# Editing a minibinder against a dual specificity phosphatase

The target was a dual specificity protein phosphatase family protein from Acidobacteriota. Its binding site consisted mostly of loops, with contributions from helix and strand, and mixed aromatic and small hydrophobic side chains with charged ones.

Target sequence: MTWVTGRIAVGGGIWTAENMAAVARSGITHIIDMQIEFDDTELSRPHAIEVLWNPIDDDFQPKPPEIFERGVEFATEALSQEGTKLFIHCAAGVHRAPMMTLAVLCSTGWTTDAARDLIEKERPVVDFADVYLRSVERFLDQQVRAGK

Starting minibinder, 93 residues: GLIEIVLRVKESPEEVEKVFEKILEKLKEYSLEVLERSNSINYIFKKGGNYIVVITKYRESKNPNILYVQGDEEDKEDVDIVLEILREYFEID

Folding the sequences together gives this model.
Amino acid sequence: MTWVTGRIAVGGGIWTAENMAAVARSGITHIIDMQIEFDDTELSRPHAIEVLWNPIDDDFQPKPPEIFERGVEFATEALSQEGTKLFIHCAAGVHRAPMMTLAVLCSTGWTTDAARDLIEKERPVVDFADVYLRSVERFLDQQVRAGK
Amino acid sequence: GLIEIVLRVKESPEEVEKVFEKILEKLKEYSLEVLERSNSINYIFKKGGNYIVVITKYRESKNPNILYVQGDEEDKEDVDIVLEILREYFEID
């Protein structure tokens, strides 16, 4: 798990109750789970952690804007509350979670270049696939046209 | 806390799978569950039915020769045993 800001972390999967307990002890209150492989909801119950299961396959295909809309809406709601911290994850924290984190940071006012540089600096294993970057850009363009 | 380790391997995918079979032969208390997707594979080492180490490998990525190893500090002895065996069979950074 890697903090990219004071309130947003990026990482790999939460597979066990012990994993979720460690996430809770880190101060995480909200999770975006990008894994089609595993839904964290059951593991989160003992910790009062809110989970958005936002599943996609890591198949290097274009991702629809709806995935980013759900994630950004959840993140915006979470971060509007005082003392909340958000964890965005997939299986390894390499492709899907960094893609979603880019969309979240840009929605909070980061330029695409600055957000990408921050994520890559803090978490060097990150690999922004071109098709995923284009999917984020398509979502952001759609938000600008809608006045968001 | 969470454990995340990145291992670079020189071996082919077929050679990597053979090593996992040898790990299971050496560590009879462990079992392996494999979750296979279009571009990723999760190798889940279990002890007594509990997940202890999850290893993710990608087929198509910038870094296809990387194993992403995940565990928890509460399972550190088991994580270290698996890593020690991995280091015996792979060249690791």

All structures and binding effects here were predicted by a model, and experiments might show something different. Each mutant was made from the best design so far, the incumbent, and compared with it.

## Y to L at position 58

Leucine at this site in binder strand 4 was expected to reduce affinity. Y58 had rested against target A92 and H95, whereas the smaller leucine met target V94. New contacts from binder N39 to target D58 and binder E60 to target F60 apparently did not compensate.

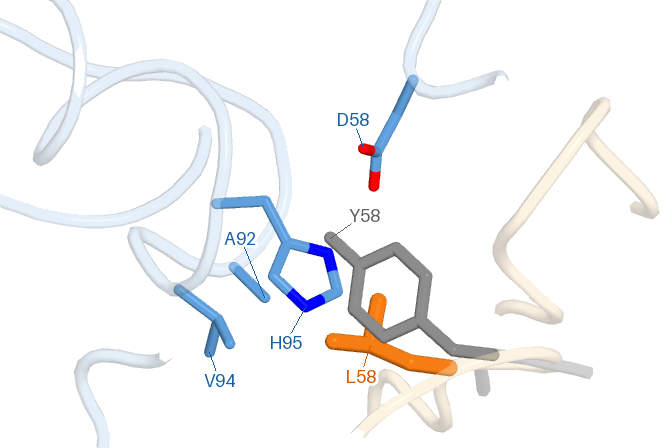
Y to L at position 58, with the old side chain gray, the new one orange, and target D58, A92, V94 and H95 blue. These views use one predicted model apiece and draw its polar contacts as dashes; the text follows the consensus of the predictions, so the two can differ.

## Y to N at position 58

Asparagine here was predicted to destabilize the complex severely. No reliable binding pose emerged, perhaps because a short amide could not replace the ring against target A92 and H95.

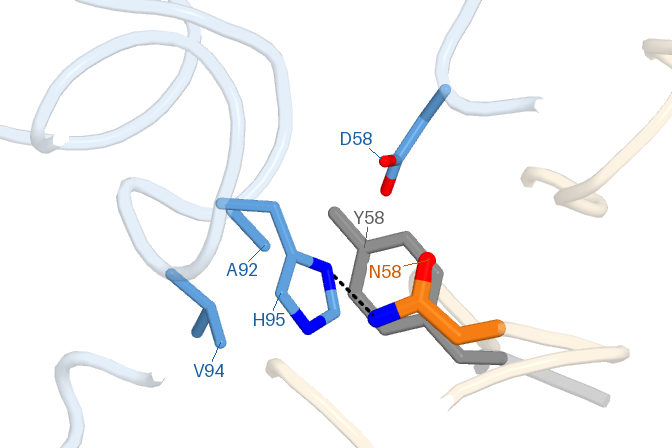
Y to N at position 58, with target D58, A92, V94 and H95.

## Q to M at position 70

Methionine at this strand 5 position was expected to reduce affinity sharply. Binder Q70 had touched target G12 and hydrogen-bonded to target W15 and the A91 backbone. Methionine lacks the amide for those bonds, which may explain why the mutant's placement was uncertain.

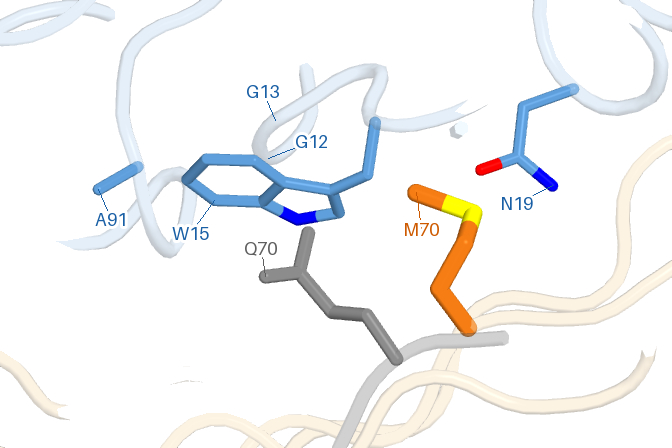
Q to M at position 70, with target G12, W15 and A91.

## S to K at positions 38 and 40, Y to A at position 68

Together, the two lysines and the alanine were predicted to destabilize the complex. Binder position 38 lost its hydrogen bond to target D57, and position 68 its packing against target A92 and V94. The binder shifted, with K40 against target W15 and new contacts on strand 1, but strand 4 lost several. No single edit could be blamed.

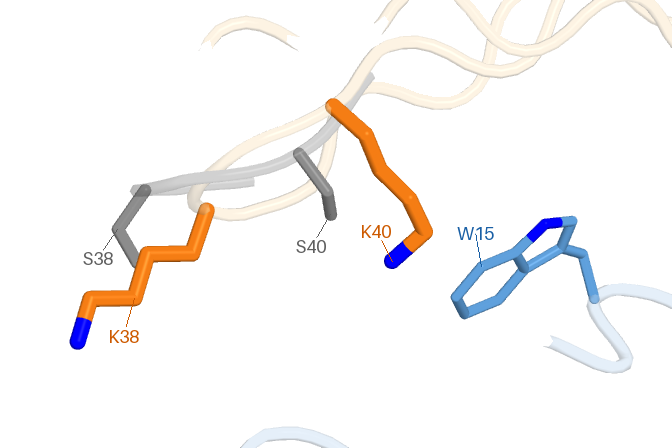
S to K at positions 38 and 40, with target W15 and the old binder overlaid on the new pose.

## S to K at position 40

Alone, this strand 3 lysine was expected to reduce affinity greatly. Binder S40 had only grazed target E37, yet the mutant had no dependable pose. The contacts did not explain why it fared worse than the triple mutant.

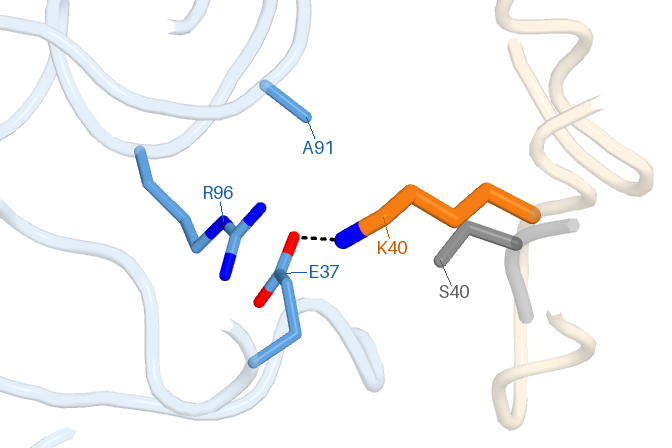
S to K at position 40, with target E37, A91 and R96.

## Y to S at position 58

Serine in place of tyrosine was predicted to destabilize the complex badly. As with asparagine, the pose became uncertain, suggesting that a small polar group could not cover target A92 and H95.

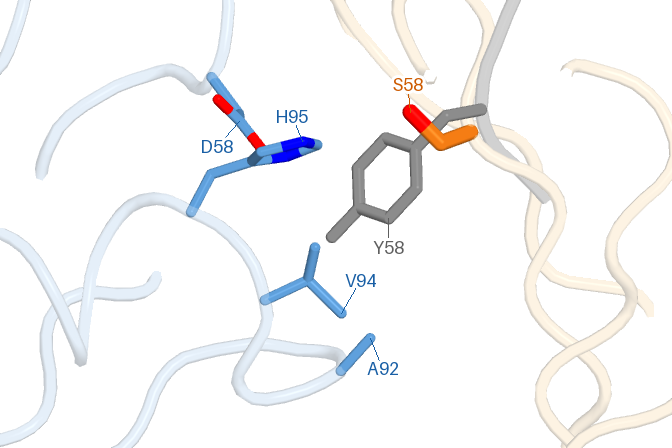
Y to S at position 58, overlaid on the incumbent's pose, with target A92, V94 and H95.

## L to I at position 2, Y to P at position 51, Y to D at position 58

This combination was expected to reduce affinity steeply, and it could not be placed reliably. Binder L2 had contacted target N19 and A22, and binder Y51 target W15 and T16. Proline may have disrupted strand 4, while aspartate would have brought charge to the tyrosine's seat on target A92.

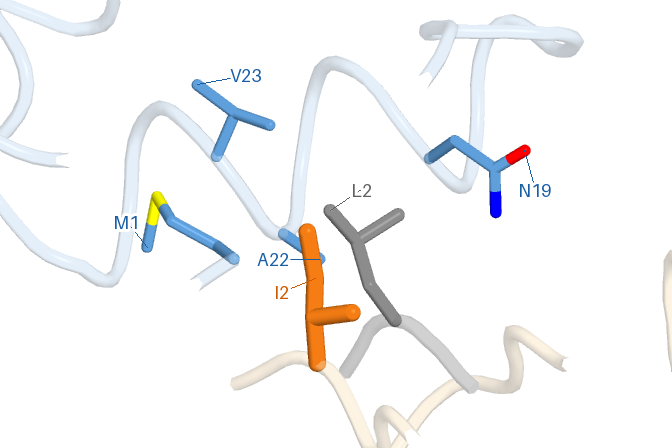
L to I at position 2, with target N19, A22 and V23.

## Q to R at position 70

Arginine here was predicted to destabilize the complex greatly, leaving no trustworthy pose. Although it can donate hydrogen bonds, its length and charge probably suited the space by target G12, W15 and A91 poorly.

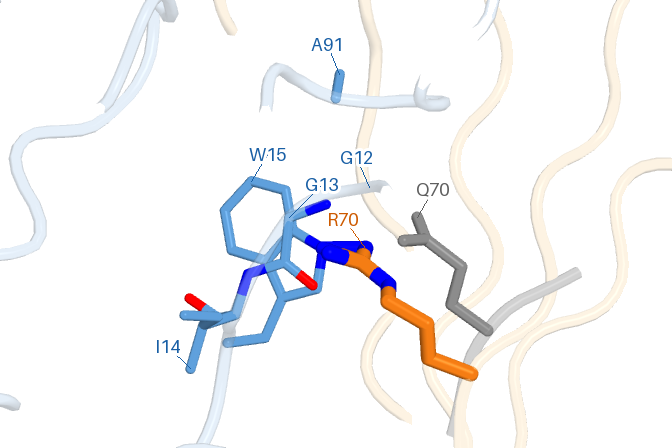
Q to R at position 70, with target G12, W15 and A91.

## L to I at position 2, S to D at position 38, S to P at position 61

These edits were expected to reduce affinity drastically, and the binding mode was unresolved. Target D57, formerly bonded to binder S38, may have repelled the aspartate, though altered branching at position 2 or a proline-stiffened loop could also have mattered.

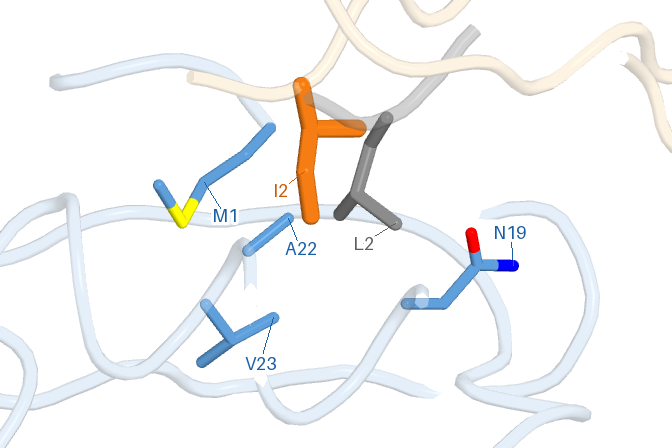
L to I at position 2, with target M1, N19 and A22.

## E to M at position 60

Methionine in this binder loop was predicted to destabilize the complex. E60 had brushed target F60, while methionine found no lasting partner. Contacts with target V125 and G13 appeared elsewhere, but binder L2, T56 and K62 lost packing against target A22, A92 and D127 respectively, possibly the greater cost.

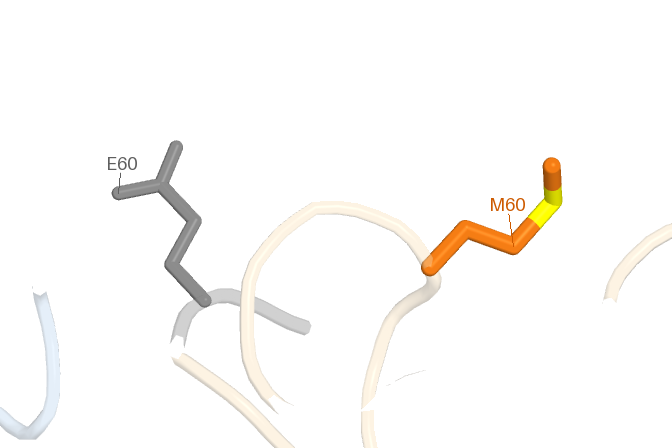
E to M at position 60, with the old binder overlaid on the new pose.

## S to E at position 61

Glutamate at the next loop position was expected to reduce affinity sharply. Binder S61 had lightly touched target F60, H95 and D127. Added bulk or repulsion from that aspartate could explain the lack of a credible pose.

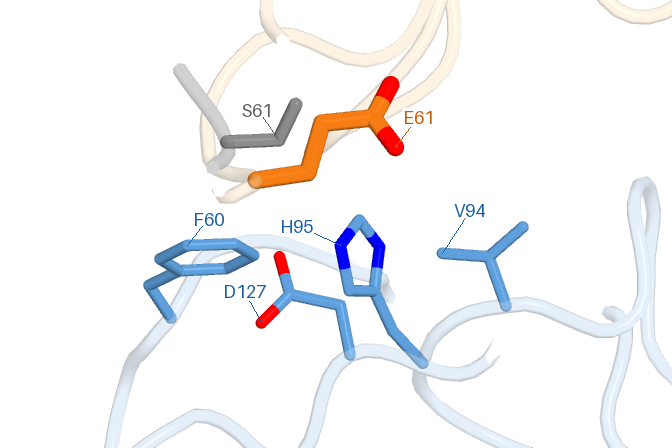
S to E at position 61, overlaid on the incumbent's pose, with target F60, H95 and D127.

## E to F at position 4, E to S at position 60, Q to R at position 70

This mutant was predicted to destabilize the complex severely, and its pose was unreliable. Phenylalanine could not reproduce binder E4's salt bridge to target R123 or its hydrogen bond to the target M1 backbone. However, the arginine alone had already done comparable harm.

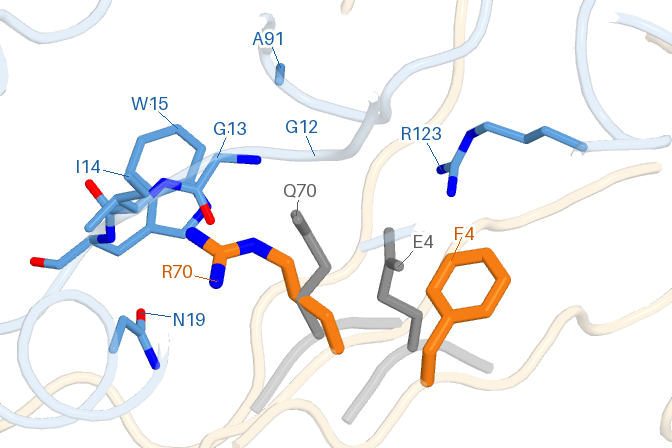
E to F at position 4 and Q to R at position 70, overlaid on the incumbent's pose, with target W15, A91 and R123.

## V to F at position 6, V to I at position 16, Y to L at position 58

This combination was expected to enhance affinity, and it replaced the starting design as incumbent. On binder strand 1, V6 had scarcely reached target V125, whereas the larger F6 packed against it. Binder L58 lay on target A92 and V94, while position 16, in helix 1, made no steady target contact before or after.

Binder N39 and E60 again engaged target D58 and F60, although binder T56 left target A92 and binder Q70 lost its bond to target A91. Since leucine alone had been unfavorable, at least one companion edit presumably helped. F6 was the likelier candidate, given its added hydrophobic contact, but it was never tested alone.

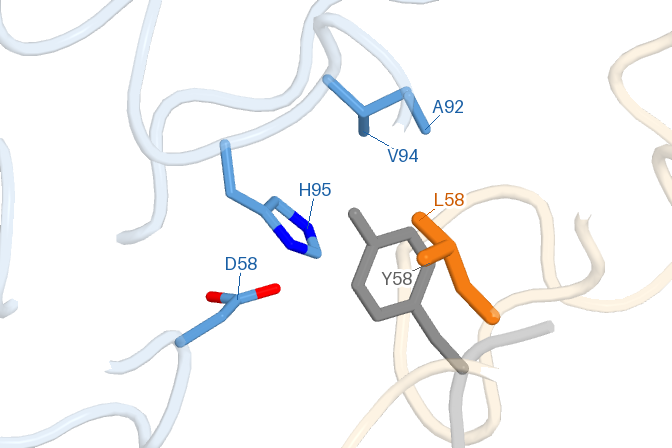
Y to L at position 58, with target D58, A92, V94 and H95.

## L to K at position 58

Lysine in the new incumbent was predicted to destabilize the complex greatly. No convincing pose remained, plausibly because burying a charge against nonpolar target A92 and V94 was costly.

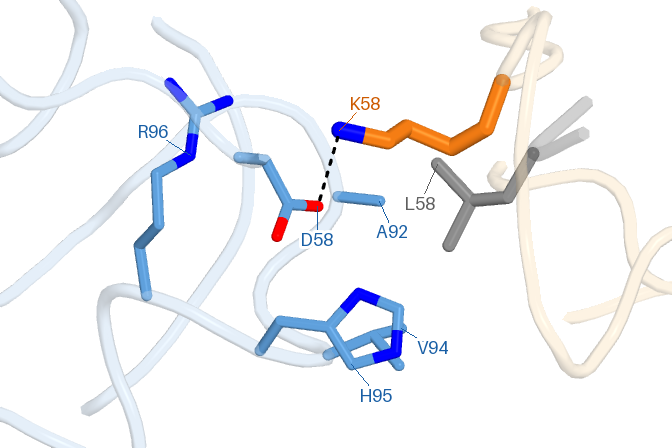
L to K at position 58, with target A92, V94, H95 and R96.

## E to Y at position 4, F to I at position 6, R to N at position 37

These three edits were expected to reduce affinity steeply. They replaced the binder's partners for target M1, R123, V125 and E37 at once, and the placement became doubtful. Losing the salt bridge may have contributed, but the effects could not be separated.

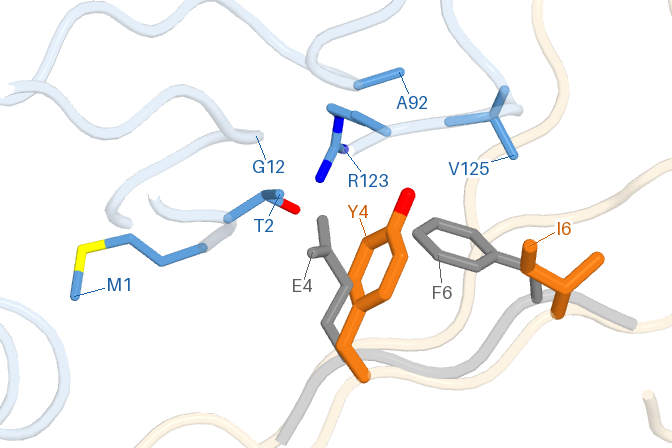
E to Y at position 4 and F to I at position 6, overlaid on the incumbent's pose, with target M1, R123 and V125.

## L to Q at position 58

Glutamine here was predicted to destabilize the complex. It gave up leucine's packing against target A92 and V94 and only skimmed target D58 and H95, while binder N42 lost target W15. Again, the patch seemed to prefer a hydrophobic partner.

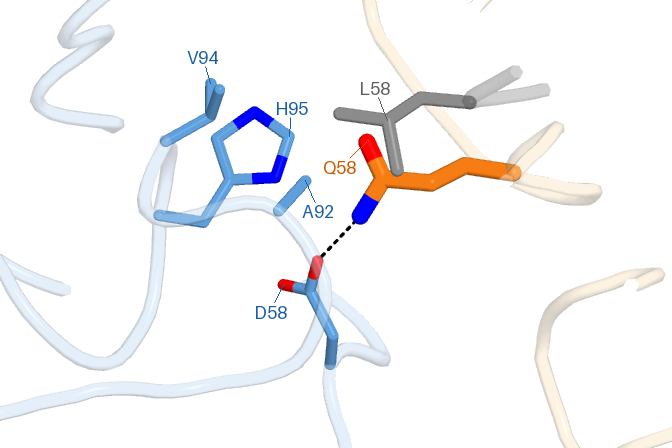
L to Q at position 58, with target D58, A92, V94 and H95.

## G to A at position 71

Alanine at this strand 5 site was predicted to stabilize the complex, and it was carried forward. Glycine had made no steady target contact, and alanine only grazed target N19, hardly enough to explain the gain. The methyl group may instead have steadied the strand beside binder Q70.

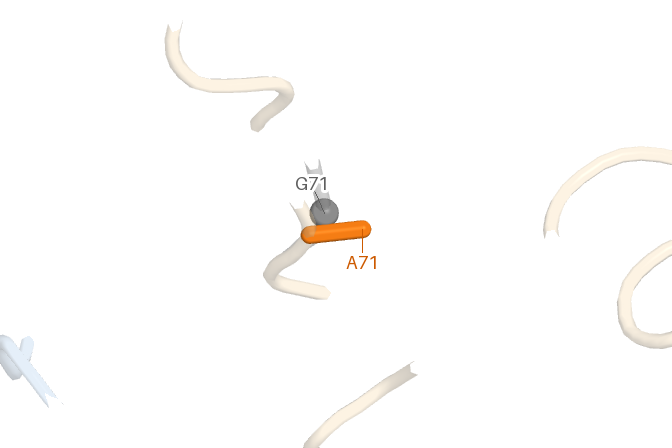
G to A at position 71 of the binder.

## L to A at position 2

Trimming this strand 1 leucine to alanine was expected to reduce affinity. Packing against target N19 and A22 dwindled to a faint touch on A22, which probably outweighed new contacts elsewhere with target F60 and E18. The incumbent kept its leucine.

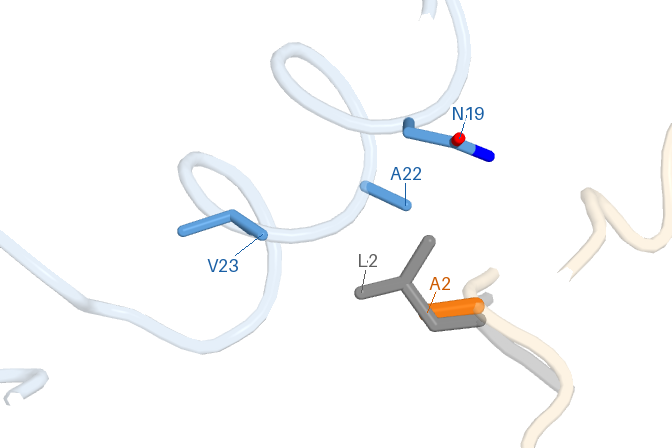
L to A at position 2, with target N19, A22 and V23.

## The resulting design and the target's preferences

The best design combined V to F at position 6, V to I at position 16, Y to L at position 58 and G to A at position 71. Together these were expected to enhance affinity greatly over the start, and the interface was modelled with confidence.

Final sequence: GLIEIFLRVKESPEEIEKVFEKILEKLKEYSLEVLERSNSINYIFKKGGNYIVVITKLRESKNPNILYVQADEEDKEDVDIVLEILREYFEID

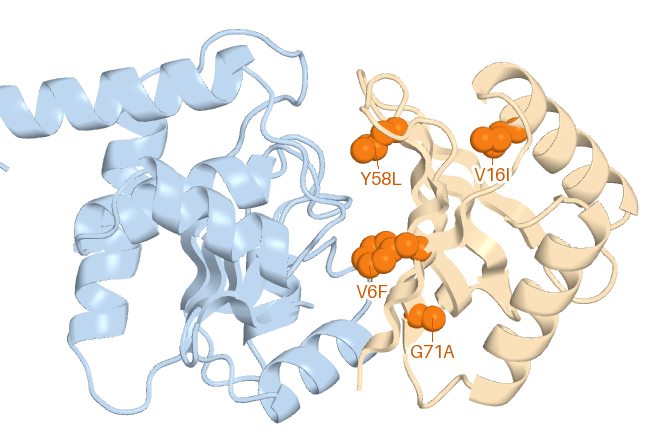
The final complex, with the target pale blue, the binder pale orange and the changed side chains as orange spheres.

The predictions favored binder strands bearing sizeable hydrophobic side chains: L2 against target N19 and A22, F6 against target V125, Y51 and V54 against target W15, and L58 and Y68 against target A92 and V94. Leucine at 58 was favored over tyrosine only alongside F6 and I16, and alanine was preferred to glycine at 71.

The favored polar contacts paired binder E4 with target R123 and M1, binder S38 and N39 with target D57 and D58, binder K62 with target D127, and binder E74 with target R25. Binder Q70, which ended up hydrogen-bonded to the target G13 backbone, was preferred to methionine or arginine.

On the binder, the predictions argued against small polar residues, glutamine or lysine at 58, long charged replacements for S40 or S61, methionine at 60, and shortening L2.